User: The target, a peptidylprolyl isomerase from Cyanophyceae (possibly one domain of it), is MNYPIPQSPQEIVALRQQPVDEELVAAAIAGLVQLGRAQGQSLEELTAQVLEEDPLLDRQQRRWLSQLVAQAWEIFS
The starting nanobody is QVQLQESGGGLVQAGGSLRLSCAASGRSVSDFNVGWYRQAPGKERELVATIVQGGITLYADSVRGRFTIARDNAKNTVYLQMNSLNPEDTAVYYCNAKDDVGYDDPGDQYWGQGTQVTVSS
Where do they meet?

Reply: On a helical face of the target, with each chain numbered sequentially. The binder's N33 (CDR1) and T50, V52 and L58 (CDR2) gather around target Q71, while its framework Y37 and L47 meet target E74. All structures and outcomes here are computed, and none is measured.

User: How does the T50L variant bind compared with the starting design?

Reply: It is predicted to bind far more weakly. Binder T50 hydrogen-bonds to target Q71, whereas leucine can only rest against it, and binder V52 and L58 lose Q71 too. The hydroxyl probably helps organise this cluster. The starting design remains the template, the running best on which each edit is made.

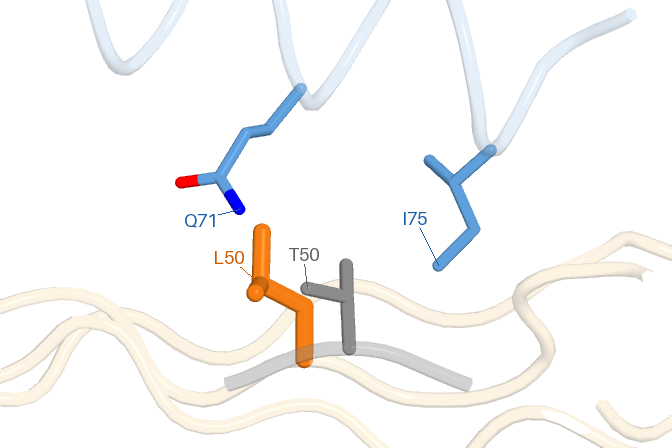
T50L beside target Q71 and I75, with the old side chain gray, the new one orange and target residues blue. Throughout, dashed lines are the polar contacts of just the one model drawn; some don't hold up in repeat predictions, and the text doesn't count them.

User: Would you expect L58V to destabilise the complex?

Reply: Yes, severely, by prediction. Binder L58 lies against target Q71, A72 and I75, and the valine variant has no reliable pose. The shorter side chain may fail to reach this largely nonpolar patch.

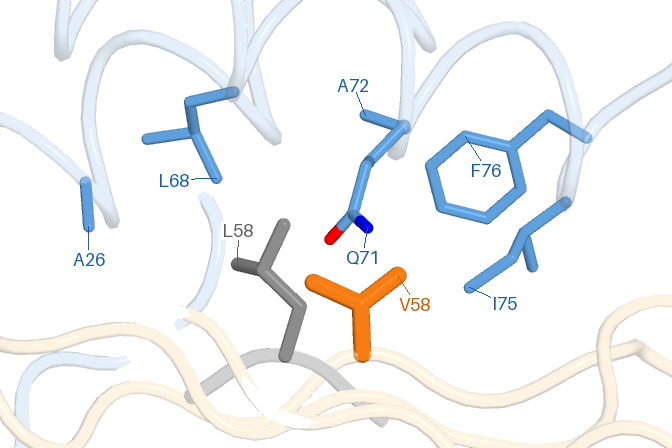
L58V near target Q71, A72 and I75.

User: Would N33I+L58F+D100S strengthen the grip?

Reply: Yes, predicted binding strengthens, and this becomes the template. Binder F58 keeps leucine's partners and adds target M1, A26, L68 and F76. Binder I33 reaches target Q67 as well as Q71, while S100 in CDR3 gives up aspartate's salt bridge to target R63. The ring's broad coverage could explain the gain, but the edits arrive together, so none can take the credit.

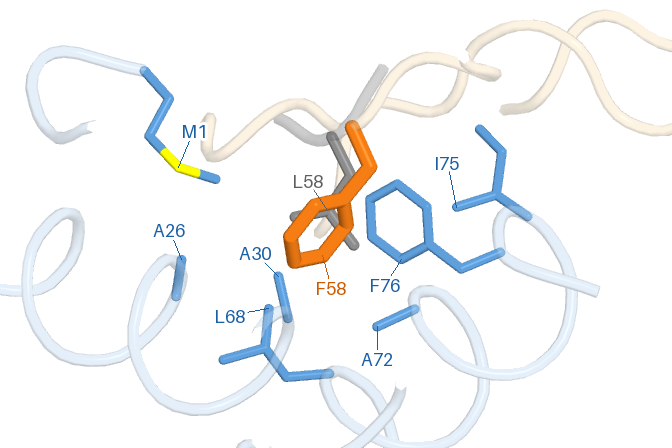
L58F among target A26, L68, I75 and F76.

User: If we make Y59R, do we lose affinity?

Reply: Yes, predicted affinity falls. Either residue at this CDR2 position only grazes target I75 and F76, so the contacts don't explain the loss.

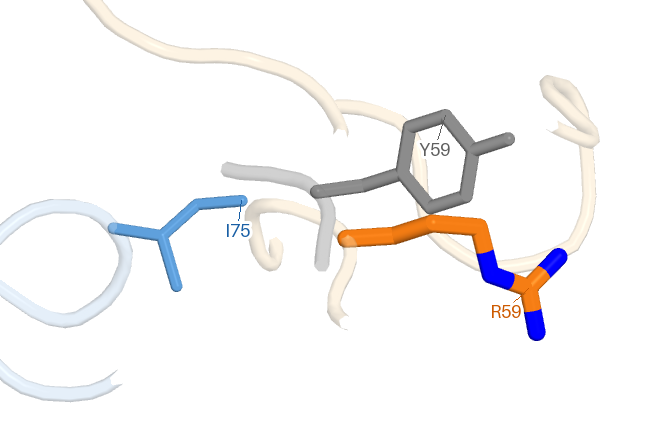
Y59R near target I75.

User: How does G54N compare with the template?

Reply: It is modelled as binding much more weakly. Binder G54 in CDR2 skims target E22, whereas asparagine leans on target W64. Despite new contacts elsewhere, binder V52 loses target Q71. The loop may need glycine's backbone freedom.

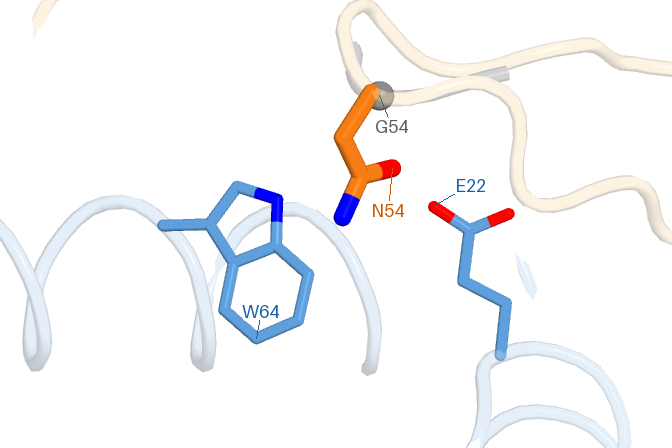
G54N beside target E22 and W64.

User: Would I33P+F58L+S100E destabilise the complex?

Reply: Yes, it is likely destabilised. Binder P33 keeps target Q67 and Q71, and E100 only brushes target R63 and Q67. Binder L58 gives up the ring's contacts with target M1, L68 and F76, a plausible cost that this trial cannot isolate.

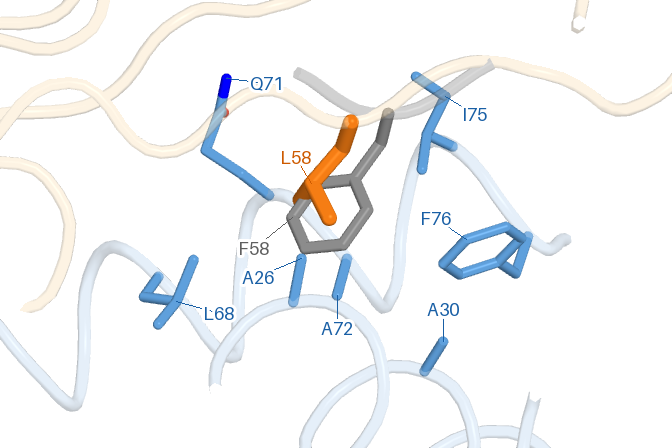
F58L among target A26, L68, I75 and F76.

User: Does Q53D tighten the grip?

Reply: Yes, binding is predicted to strengthen, giving a new template. This CDR2 position keeps its backbone hydrogen bond to target W64. Binder I56 gains target V25, F58 gains target I29, and K98 forms a salt bridge with target E74. The loop may sit better, though G54N gains those same contacts, so they cannot be the whole explanation.

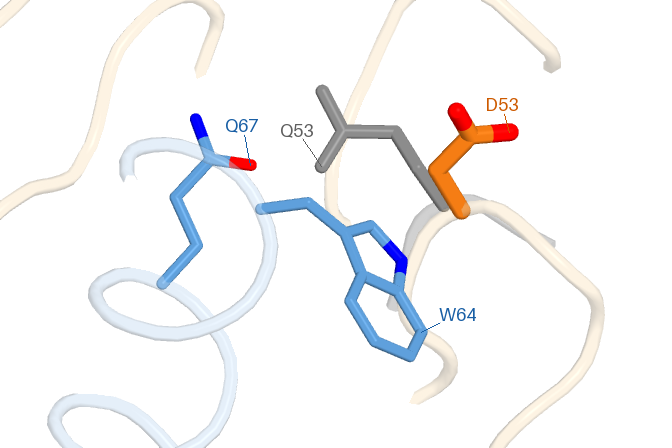
Q53D beside target W64 and Q67.

User: Does I56A cost affinity?

Reply: Yes, computed affinity drops. Binder I56 in CDR2 nestles among target E22, V25, A26, W64 and L68. Alanine meets target M1 and E23 instead, and binder V52 loses target L68 and Q71. A methyl group seems too small to anchor the loop.

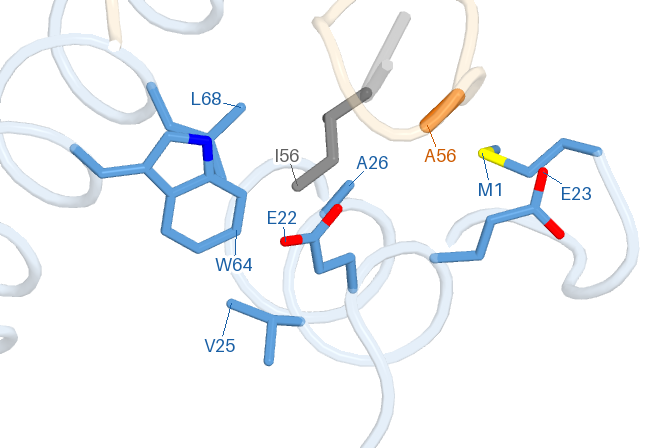
I56A near target V25, A26, W64 and L68.

User: How does the V52Y+T57V+V101T variant bind?

Reply: Far more weakly than the template, by prediction, with no dependable pose. In the template, binder V52 sits against target L68 and Q71, while T57 (CDR2) and V101 (CDR3) make only glancing contact. Tyrosine may crowd the interface, but any of the edits could be responsible.

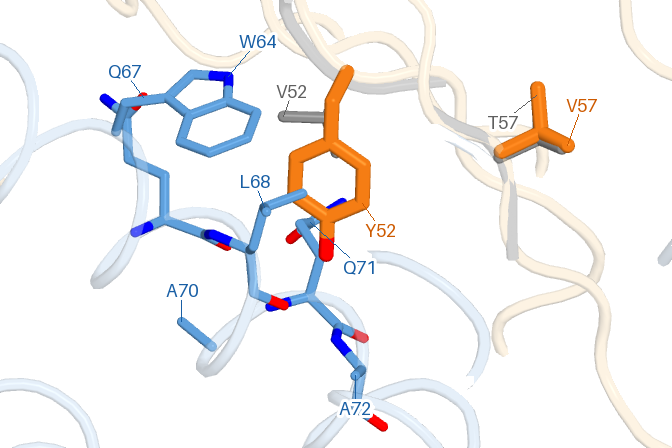
V52Y+T57V near target L68 and Q71, with the variant laid onto the template's pose.

User: Would you expect S100L to destabilise the complex?

Reply: Yes, a large loss of stability is predicted. Binder S100 hardly meets target R63 and Q67. Leucine presses against Q67, but binder I56 loses target V25 and W64, and F58 loses target I29. Bulk at this polar edge may shift the binder off better contacts.

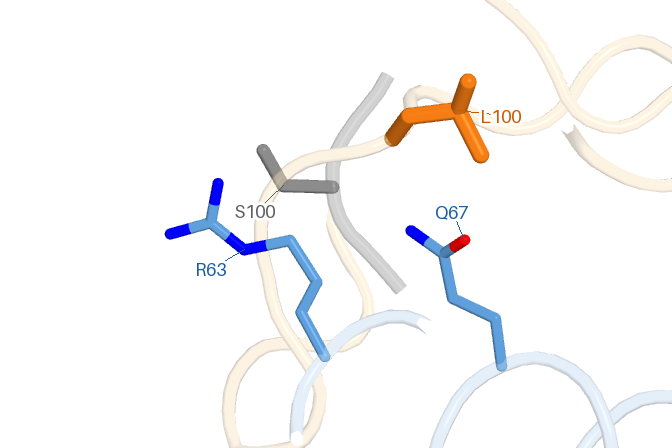
S100L beside target R63 and Q67.

User: Would I33L strengthen binding?

Reply: No, the modelled grip weakens sharply. Both side chains lie against target Q67 and Q71, so the contacts give no reason. Isoleucine's branching next to the backbone may simply fit better.

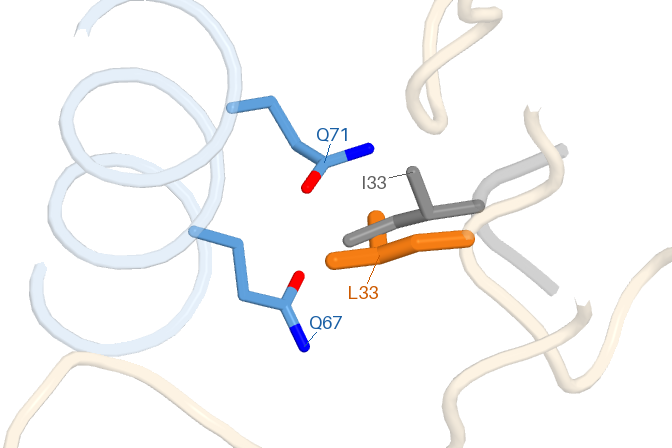
I33L beside target Q67 and Q71.

User: With D53S, do we lose affinity?

Reply: Yes, affinity is expected to fall. Binder S53 only skims target W64 and Q67, without the backbone hydrogen bond to W64. Glutamine and aspartate both keep that bond, so the side chain may help position the backbone.

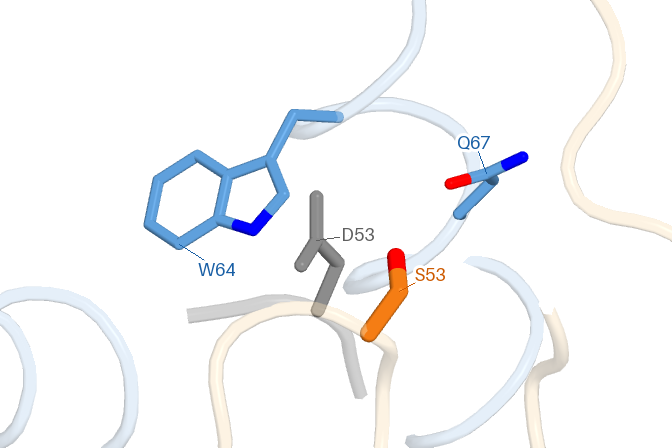
D53S beside target W64 and Q67.

User: How does D99N compare with the template?

Reply: Predicted binding is about the same, so the template stays. Binder D99 in CDR3 grazes target Q67, and asparagine gains a backbone hydrogen bond to target R63 to no evident benefit.

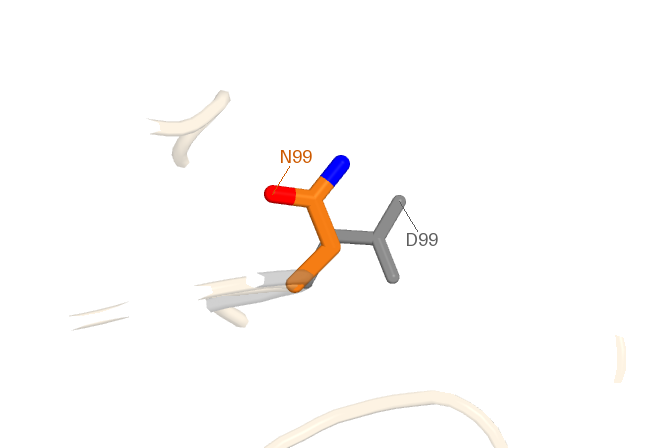
D99N, with no target residue close enough to be drawn.

User: Would I56V destabilise the complex?

Reply: No, it is likely stabilised, and this becomes the template. Binder V56 keeps target E22, V25, A26 and L68 but drops W64, and binder K98 loses its salt bridge to target E74. Those losses don't explain a gain. Valine may fit more comfortably than isoleucine while filling space that alanine leaves empty.

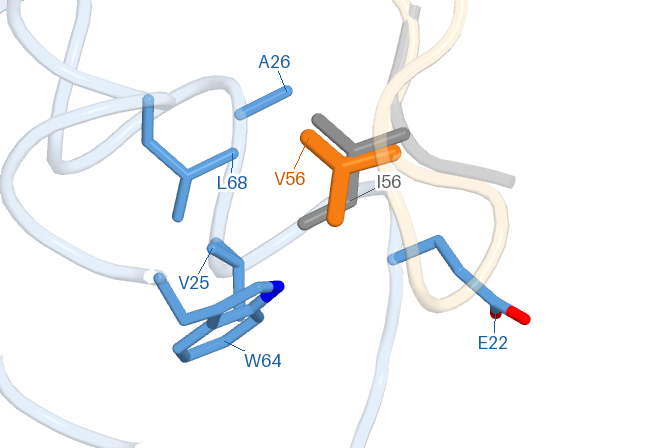
I56V among target E22, V25, A26, W64 and L68.

User: Does T57I improve the grip?

Reply: No, predicted binding is far weaker, and no trustworthy pose emerges. Binder T57 scarcely reaches target A26, so direct contact doesn't account for this. Its hydroxyl, also absent in the variant carrying T57V, may support CDR2's shape.

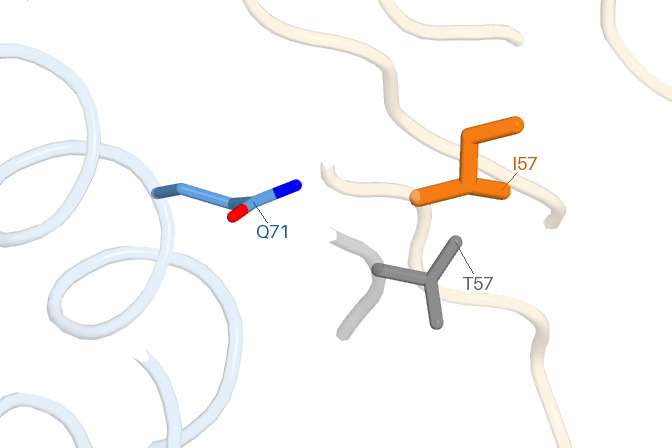
T57I, with target Q71 shown.

User: If we make Y103H, does affinity fall?

Reply: No, predicted affinity is roughly kept, and the template is unchanged. Binder Y103 in CDR3 only brushes target S66, and histidine makes no consistent contact, so there seems little to lose.

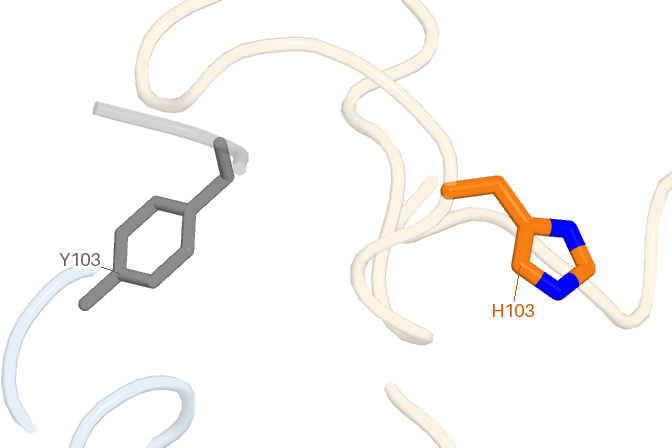
Y103H with the old binder laid onto the new pose and no target residue close enough to be drawn.

User: How does the V52L variant bind?

Reply: Much more weakly than the template, in the model. Leucine keeps target L68 but loses Q71. Binder D53 loses its backbone bond to target W64 and nears the like charge of target E22, while binder V56 leaves target V25 and L68. The longer side chain appears to displace the loop.

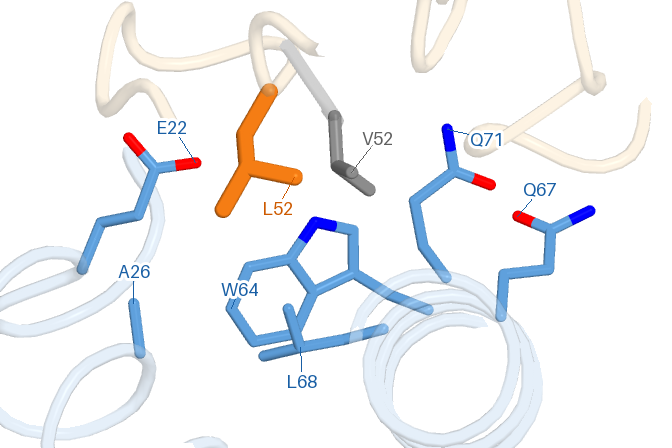
V52L among target E22, W64, L68 and Q71.

User: Would you expect S100P to destabilise the complex?

Reply: Yes, it is likely destabilised. Binder P100 makes a backbone hydrogen bond to target Q67, which serine barely reaches, so the contacts don't explain the loss. Proline may constrain CDR3 unfavourably.

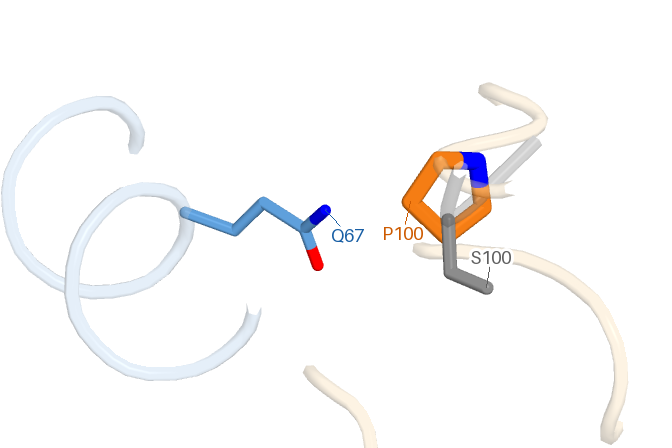
S100P beside target Q67.

User: Which design is best overall?

Reply: The one carrying N33I+Q53D+I56V+L58F+D100S, which has a confidently modelled interface and is predicted to bind far better than the start. Its sequence is QVQLQESGGGLVQAGGSLRLSCAASGRSVSDFIVGWYRQAPGKERELVATIVDGGVTFYADSVRGRFTIARDNAKNTVYLQMNSLNPEDTAVYYCNAKDSVGYDDPGDQYWGQGTQVTVSS

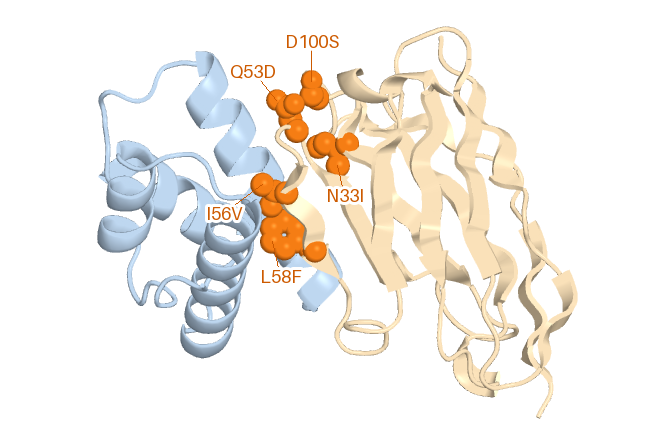
The whole final complex, with the target pale blue, the binder pale orange and side chains that differ from the start as orange spheres.

User: What does this target want from a binder?

Reply: The predictions favour a closely fitted CDR2 on its helices. Binder F58 spreads an aromatic ring over target A26, I29, L68, Q71, A72, I75 and F76, though that edit is never tested alone. Compact valines suit binder positions 52 and 56 around target L68, and isoleucine suits position 33 against target Q67 and Q71. Binder T50 offers a hydroxyl to target Q71, and D53 keeps a backbone bond to target W64. Framework Y37 and L47, never varied, hold target E74, with L47 also covering I75.

Elsewhere on the binder, the predictions favour keeping G54, T57, Y59 and a small serine at 100, while 99 and 103 tolerate the conservative edits tried. They argue against leucine at 33, 50, 52 or 100, proline at 100, serine at 53, and shrinking 56 to alanine or 58 to valine.